# Reshaping an antibody interface on bacterial ThiS

The only phenylalanine in this ThiS, a bacterial thiamine biosynthesis protein, sits just before its glycine-rich tail. In the starting antibody Fv, four heavy-chain side chains gathered against that ring, while two arginines reached glutamates on nearby target strands.

Target sequence: MISVRINGEQKTIEQSNVAELIEALGYAPDKVAVECNMVILGRNLWSGTTLRDGDILEIIGFVGGG

Starting Fv: VH: QVQLVQSGAEVKKPGSSVKVSCRASGGRFYLHVISWVRQAPGQGLEWMGGIVTVFDTIHYAQKFQGRVTITADASTSTAYMELSSLRSEDTAVYYCARSGDPGKTRIVRFGQSLAYWGQGTLVTVSS VL: AIRMTQSPSSVSASVGDRVTITCRASQSISSYLAWYQQKPGKAPKLLIYSASSLQSGVPSRFSGSGSGTDFTLTISSLQPEDFATYYCQQYGSDAITFGPGTKVDIK

A model of the two together, with the target as the first chain:
Amino acid sequence: MISVRINGEQKTIEQSNVAELIEALGYAPDKVAVECNMVILGRNLWSGTTLRDGDILEIIGFVGGG
Amino acid sequence: QVQLVQSGAEVKKPGSSVKVSCRASGGRFYLHVISWVRQAPGQGLEWMGGIVTVFDTIHYAQKFQGRVTITADASTSTAYMELSSLRSEDTAVYYCARSGDPGKTRIVRFGQSLAYWGQGTLVTVSS
Amino acid sequence: AIRMTQSPSSVSASVGDRVTITCRASQSISSYLAWYQQKPGKAPKLLIYSASSLQSGVPSRFSGSGSGTDFTLTISSLQPEDFATYYCQQYGSDAITFGPGTKVDIK
């Protein structure tokens, strides 16, 4: 449906918002952070953030005791 | 180009606190570990702790637990280290340092090499 | 915490010499080991990460090897600008630690 770049790779996706995309990609929501178009996007904003053709996303995981 | 610019030298009395700032530019502040490392005159390097701002997660070295507070302000791309109950043996140069880019895996952890360093902040504790 | 040792504590060498510095961890850190160069009055500079990977902009005369607990930094042909103190650093755990340093003096 639309073309976006995720972690440096071009992908064609059907999802309409960031929350749907994170779920579709199989990430645990509490284990990742999302940057959309150079802006860190708080998890509370994912479902309200519409994905558009040409969006650039970085999805960052954290591993560690804290 | 990644730069870390620290606040200026400070002279403090025993028992007081100091707060050193570290402003990052030329990179994505959120995506990295910012660590604090000190070096007493003529001594080696000593890690104090680090912060990952995007996960709001902090890890302190056991030696400094209870005396050090590490914070960050994402709106200004600035990390802070505050050391309380200062003693003469806390006289040192305090460095901030940043991990390198996470690479294709996009995984961040506290255990990292330190690719970029601030210029250092001399803190002198004397009566 | 993982304790790091370095050997020798200091070395005097001539320009052109091969210099070898060793670093030992108190427990296995796999290949999570970095080497730094520090000159007087300056911040440390990353030379090697992941035990053997050369940081961008670092001369090829520097190399690193080892895994587990025993690691080596080698300077194949010492140059005048290599007069410095060298530190190893483990990052095999969330609490990183540094070795005590090795001072390289030009003879």

All structures and outcomes here are model-based predictions, untested by experiment. Numbering runs sequentially along each chain. Each mutant was compared with the template, meaning the best design up to that point.

## 1. Heavy-chain T57M/I107Q

T57M/I107Q left predicted affinity essentially unchanged. Heavy-chain Met57 lay against target Phe62 as threonine had, and Gln107 kept isoleucine's contacts with target Gly61 and Val63. Phe62 gained heavy-chain Val52 as a neighbour but lost Val108, suggesting a reshuffle without net benefit. The template stayed.

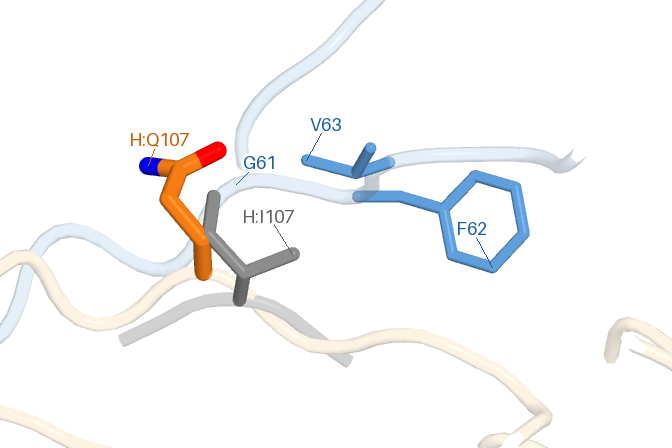
Heavy-chain I107Q beside target Gly61, Phe62 and Val63, with the old side chain gray, the new one orange and target residues blue. In every panel, a dashed line is a polar contact in that particular model; the description keeps to bonds found in a majority of the models.

## 2. Heavy-chain Y30L/I58P

Predicted binding was about the same with Y30L/I58P. Heavy-chain Leu30 replaced tyrosine against target Ile40, a reasonable partner for either side chain, and Pro58 gave up only a faint contact with target Gly66. Heavy-chain Phe55 traded target Ala33 and Gly61 for Lys31. Neither substitution was kept.

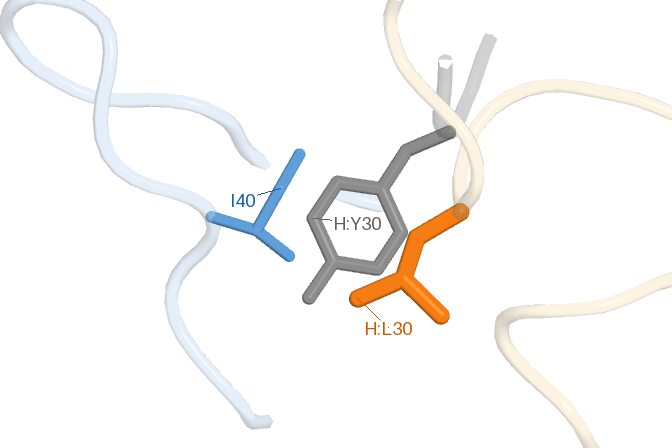
Heavy-chain Y30L next to target Ile40.

## 3. Heavy-chain F55Q/I58L/F110W

Predicted affinity decreased with F55Q/I58L/F110W, and no reliable binding pose emerged. In the template, heavy-chain Phe55 covered target Val32, Ala33, Ile60, Gly61 and Phe62, while Phe110 also met Phe62. Polar glutamine plausibly suited that hydrophobic patch poorly, though the bulkier tryptophan or Leu58 could have contributed.

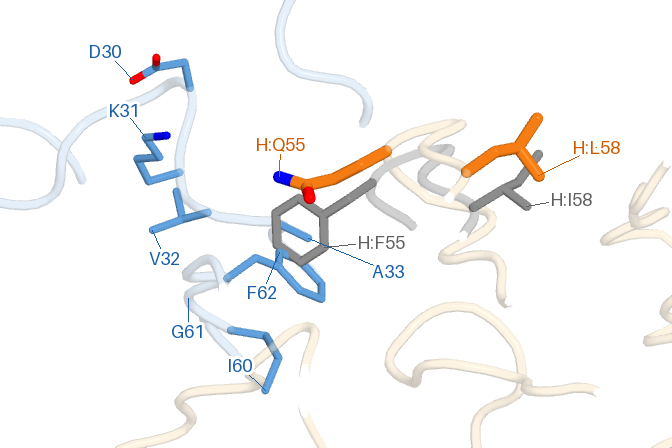
Heavy-chain F55Q/I58L with target Val32, Ala33, Ile60, Gly61 and Phe62.

## 4. Heavy-chain F55Y/F110M

F55Y/F110M made little difference to predicted affinity. Heavy-chain Tyr55 retained target Ala33, Gly61 and Phe62, lost Val32, and hydrogen-bonded to the Ile60 backbone. Met110 only grazed the target Phe62 ring that phenylalanine had rested on. Keeping a six-membered aromatic ring at 55 seemed tolerable, but the template stood.

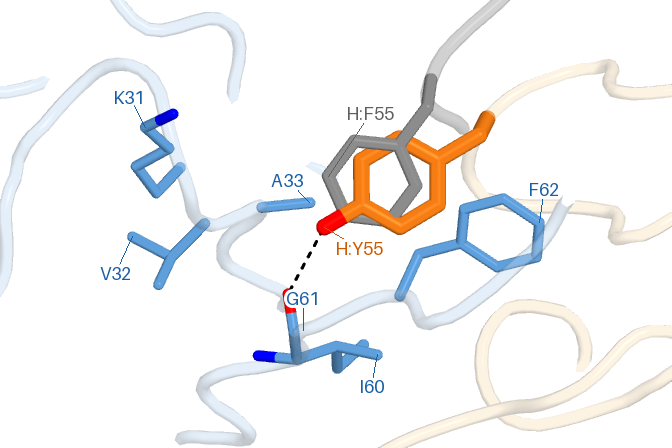
Heavy-chain F55Y among target Val32, Ala33, Ile60, Gly61 and Phe62.

## 5. Heavy-chain T57A and light-chain G92Y

Predicted binding was stronger with heavy-chain T57A and light-chain G92Y, and this mutant became the template. Ala57 still touched target Phe62, while light-chain position 92 had no lasting target contact before or after. Those contacts do not explain the gain. Tyrosine may have stiffened its loop, but neither substitution was isolated.

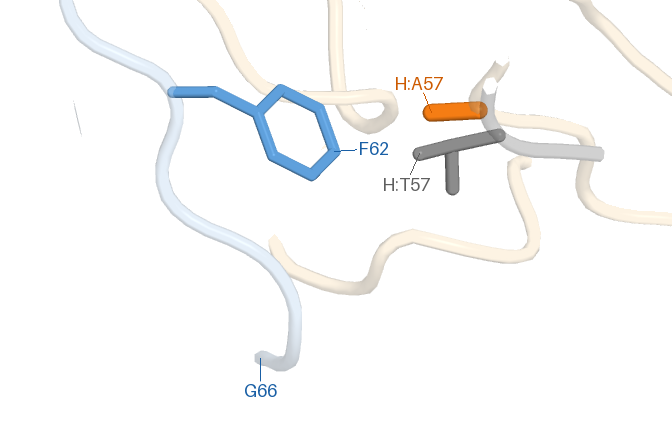
Heavy-chain T57A near target Phe62 and Gly66.

## 6. Heavy-chain Y30H/R106G/F110L

Y30H/R106G/F110L is expected to reduce affinity. Heavy-chain His30 preserved the hydrogen bond that tyrosine made to target Glu35 in this template, and Leu110 still met target Phe62. Gly106 kept its backbone bond to target Gly61 but lost everything arginine's side chain had supplied: a salt bridge with Glu58, a hydrogen bond to the Asn7 backbone, and packing against Asn7 and Ile60. That loss was the likeliest cause.

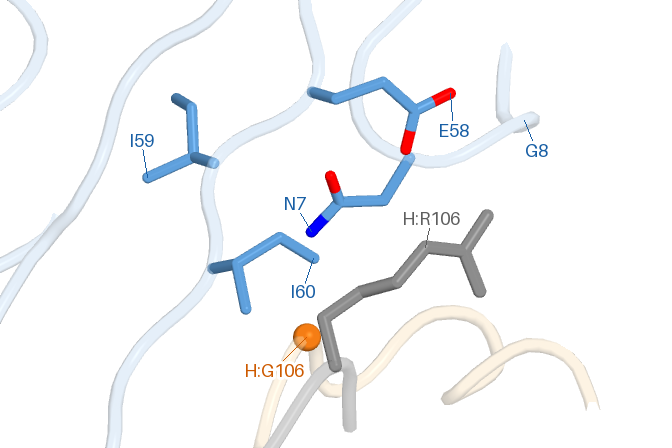
Heavy-chain R106G facing target Asn7, Glu58 and Ile60.

## 7. Heavy-chain V52L/F55D

With V52L/F55D, predicted binding was weaker and the complex could not be placed confidently. Heavy-chain Val52 had only brushed target Phe62, whereas Phe55 had spanned the hydrophobic patch. Burying a charged aspartate there would cost its hydration, which probably mattered more than enlarging residue 52.

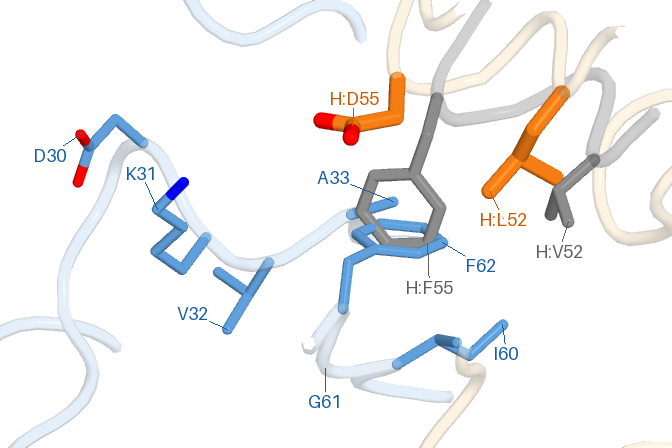
Heavy-chain V52L/F55D by target Val32, Ala33, Ile60 and Phe62.

## 8. Heavy-chain V54F/V108K

Predicted affinity fell sharply with V54F/V108K, leaving no trustworthy pose. Heavy-chain Val108 had sat against target Ile60 and Phe62 while its backbone paired, strand-fashion, with Gly61 and Val63. A long, charged lysine may have disrupted that fit. Phe54 could also have crowded target Ala33 and Ile40, where valine had rested.

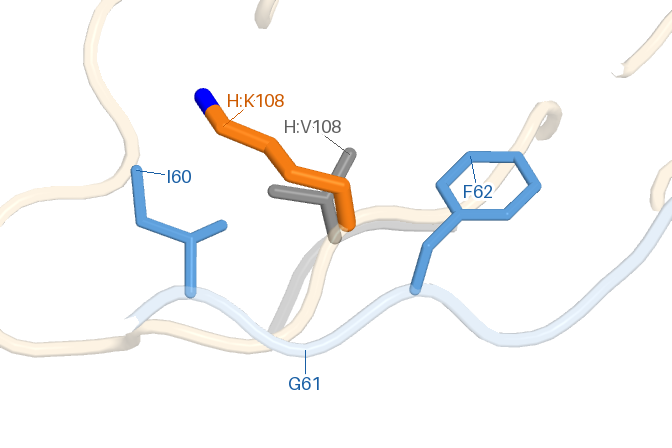
Heavy-chain V108K alongside target Ile60, Gly61 and Phe62.

## 9. Heavy-chain L31I/K104P/T105D

L31I/K104P/T105D is expected to enhance affinity, and all three substitutions entered the template. Heavy-chain Ile31 settled against target Ile60, which leucine had only skimmed in the preceding template, although Val108 lost its own Ile60 contact. Pro104 came lightly against target Asn7, and Asp105 made no persistent contact. Better hydrophobic fit at 31 or a more constrained CDR-H3 could account for the gain.

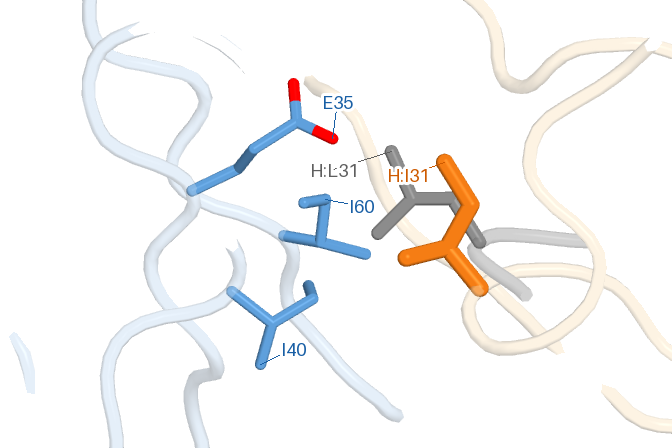
Heavy-chain L31I with target Glu35, Ile40 and Ile60.

## 10. Heavy-chain R28K/V52L/F55W

Predicted affinity decreased for R28K/V52L/F55W. Heavy-chain Lys28 maintained the salt bridge to target Glu35, Leu52 reached target Phe62, and Trp55 added target Lys31 to phenylalanine's contacts. However, heavy-chain Val54 came away from target Ile40, and Ala57 from Phe62. The larger side chains may have displaced their CDR-H2 neighbours.

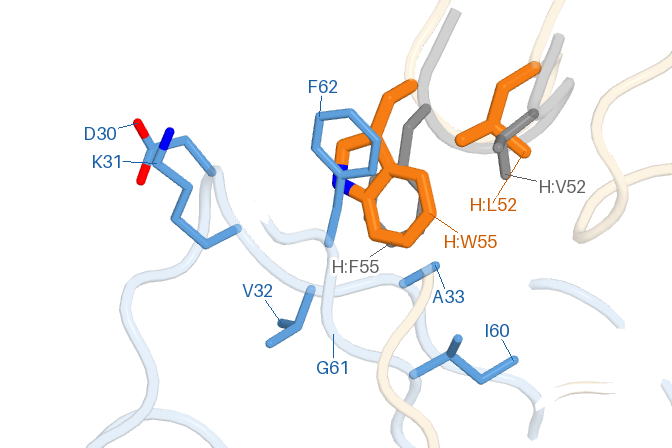
Heavy-chain V52L/F55W around target Lys31, Ala33, Ile60 and Phe62.

## 11. Heavy-chain V52A/R106I/V108I

Predicted binding was far weaker with V52A/R106I/V108I, and no dependable pose was found. Isoleucine at heavy-chain 106 could not reproduce arginine's salt bridge to target Glu58. Ile108 added bulk where the backbones had paired, and Ala52 shortened a marginal neighbour of target Phe62. The two CDR-H3 substitutions were the main suspects.

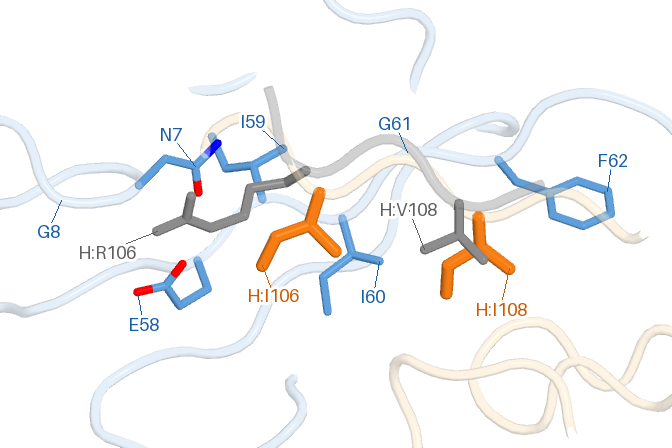
Heavy-chain R106I/V108I opposite target Asn7, Glu58, Ile60, Gly61 and Phe62.

## 12. Heavy-chain R106L and light-chain D94L

Heavy-chain R106L with light-chain D94L is expected to reduce affinity. Leu106 lay against target Asn7 and Glu58 and kept the Gly61 backbone bond, but lost the salt bridge and the hydrogen bond to Asn7. Light-chain Leu94 touched target Gly64 in place of aspartate's bond to the Gly65 backbone. Nonpolar contact apparently could not replace these polar interactions.

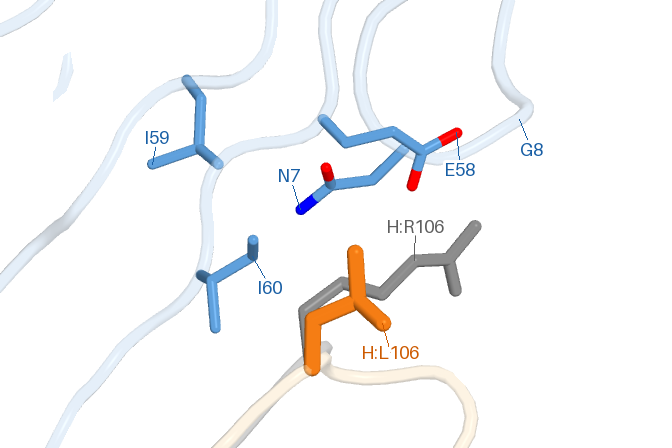
Heavy-chain R106L near target Asn7 and Glu58.

## 13. Heavy-chain A57T/V108A

A57T/V108A caused a large drop in predicted affinity, with the pose left uncertain. Both heavy-chain positions had contacted target Phe62. Thr57 was a return to the starting residue, which had supported a pose, so suspicion fell mainly on Ala108. It may have been too small to support the target ring beside the paired backbones.

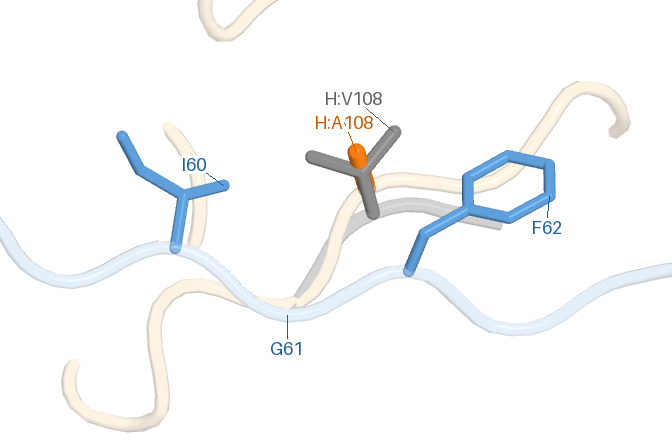
Heavy-chain V108A next to target Ile60, Gly61 and Phe62.

## 14. Heavy-chain P102L and light-chain Y91D

Predicted affinity increased with heavy-chain P102L and light-chain Y91D, making this the new template. Pro102 had made no sustained target contact, whereas Leu102 reached target Ile60, joining heavy-chain Ile31 and Phe55 there. Extra hydrophobic burial was a plausible reason. Light-chain residue 91 stayed clear of the target, though an indirect contribution could not be excluded.

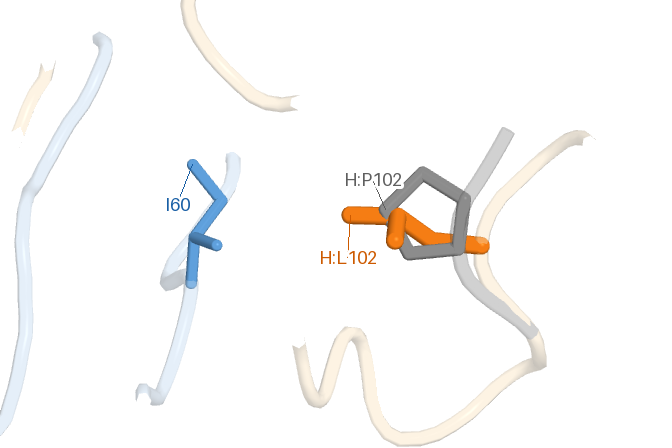
Heavy-chain P102L beside target Ile60.

## 15. Light-chain A95S/I96P

Predicted binding held roughly level with A95S/I96P. Neither light-chain position engaged the target consistently before or after, so the added hydroxyl and proline ring presumably had little to act on. The template was retained.

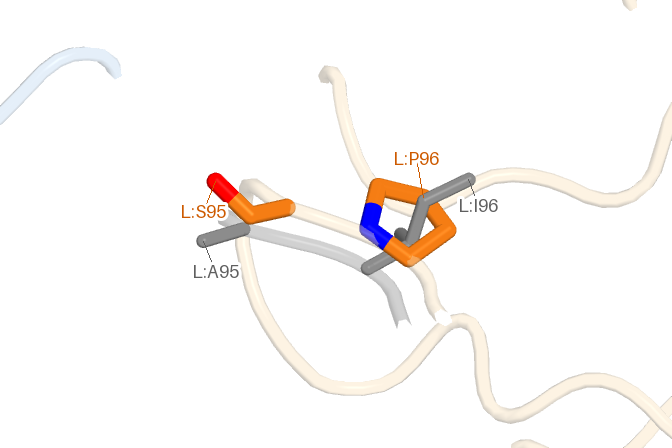
Light-chain A95S/I96P, with no target residue close enough to be drawn.

## 16. Heavy-chain F55H/V108L

F55H/V108L is expected to reduce affinity greatly. Yet heavy-chain His55 kept all of phenylalanine's neighbours and hydrogen-bonded to the target Ile60 backbone. Leu108 preserved the backbone pairing and touched Ile60 as well as Phe62, and heavy-chain Arg28 and Tyr30 picked up target Met38. These contacts do not account for the drop. Burial of a more polar ring, or strain from leucine's different shape, might have been responsible.

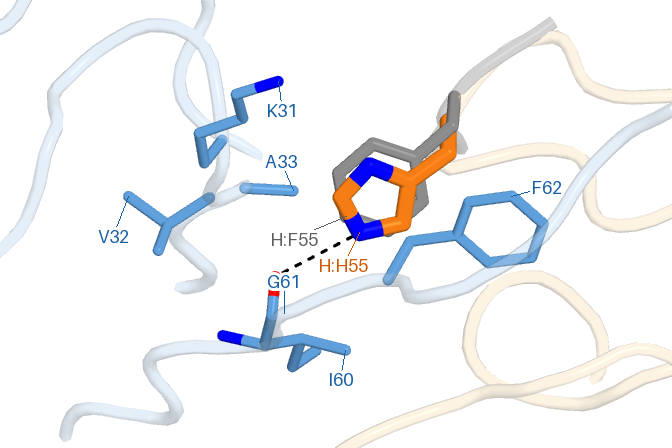
Heavy-chain F55H amid target Val32, Ala33, Ile60, Gly61 and Phe62.

## 17. Heavy-chain I31L/D105T

Predicted binding was weaker with I31L/D105T, which restored two starting residues. Heavy-chain Leu31 still met target Ile60, while Thr105 lost aspartate's glancing contacts with target Asn7 and Ile59. Because Pro104 remained, at least one of Ile31 and Asp105 evidently helped, although such small contact changes could not show which.

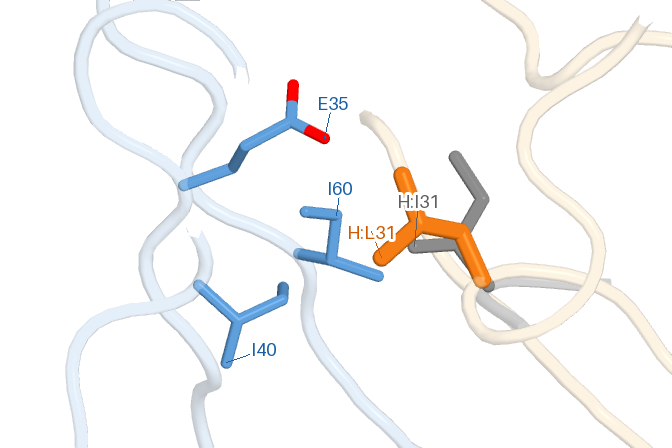
Heavy-chain I31L close to target Glu35, Ile40 and Ile60.

## 18. Heavy-chain A57W/R109M

Predicted affinity decreased steeply with A57W/R109M. Heavy-chain Trp57 touched target Lys31 in addition to Phe62, and Met109 rested on target Val63, which arginine had barely reached. Heavy-chain Arg28 lost its packing against target Glu35. Since methionine had been tolerated at 57, tryptophan's rigid bulk may have been the problem, but removing the charge at 109 could equally have mattered.

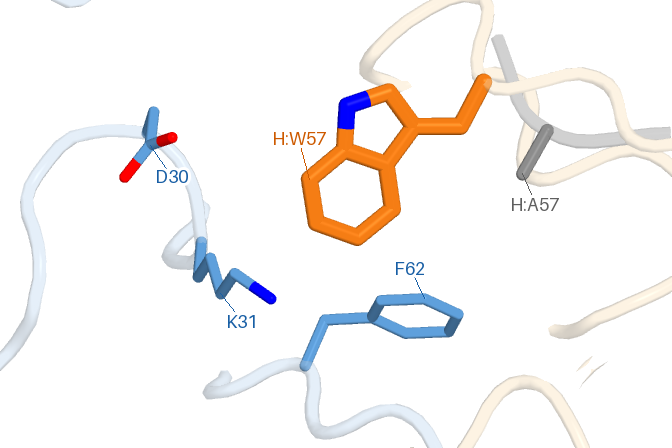
Heavy-chain A57W by target Asp30, Lys31 and Phe62.

## The best design and what ThiS asks of a binder

Mutant 14 was the best overall, carrying heavy-chain L31I/T57A/P102L/K104P/T105D and light-chain Y91D/G92Y. Its predicted binding was far stronger than that of the starting Fv, with moderate confidence in the modelled interface.

Final Fv: VH: QVQLVQSGAEVKKPGSSVKVSCRASGGRFYIHVISWVRQAPGQGLEWMGGIVTVFDAIHYAQKFQGRVTITADASTSTAYMELSSLRSEDTAVYYCARSGDLGPDRIVRFGQSLAYWGQGTLVTVSS VL: AIRMTQSPSSVSASVGDRVTITCRASQSISSYLAWYQQKPGKAPKLLIYSASSLQSGVPSRFSGSGSGTDFTLTISSLQPEDFATYYCQQDYSDAITFGPGTKVDIK

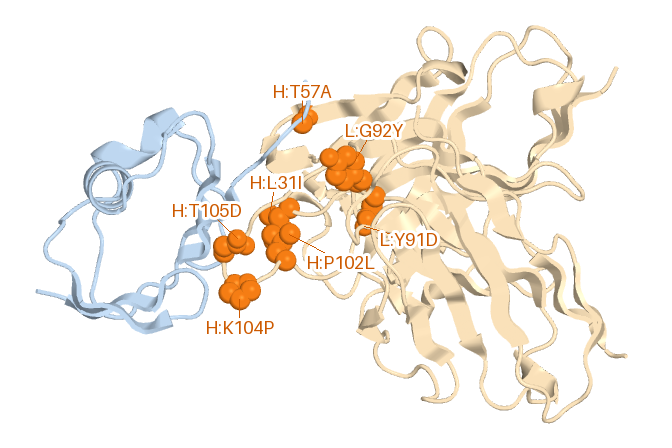
The whole final complex, with the target pale blue, the binder pale orange and side chains differing from the start as orange spheres.

The predictions favor a CDR-H3 backbone paired with target Gly61 and Val63, with valine at heavy-chain 108. Every mutant that replaced this valine had much weaker predicted binding, though each also carried other substitutions. They likewise favor arginine at heavy-chain 106, reaching target Glu58 and the Asn7 backbone.

On the hydrophobic patch, the models prefer phenylalanine at heavy-chain 55, with tyrosine tolerated. Aliphatic side chains suited the surrounding surface: heavy-chain Ile31 and Leu102 on target Ile60, Val54 on Ala33 and Ile40, and a small Ala57 beside Phe62. At the edges, the best design kept heavy-chain Arg28 and Tyr30 on target Glu35, and light-chain Asp94 on the Gly65 backbone.

The predictions argue against glutamine, aspartate or histidine at heavy-chain 55, tryptophan at 55 or 57, losing the charge at 106, and any reshaping of 108. Around target Phe62, they favor a close fit over simply touching more residues.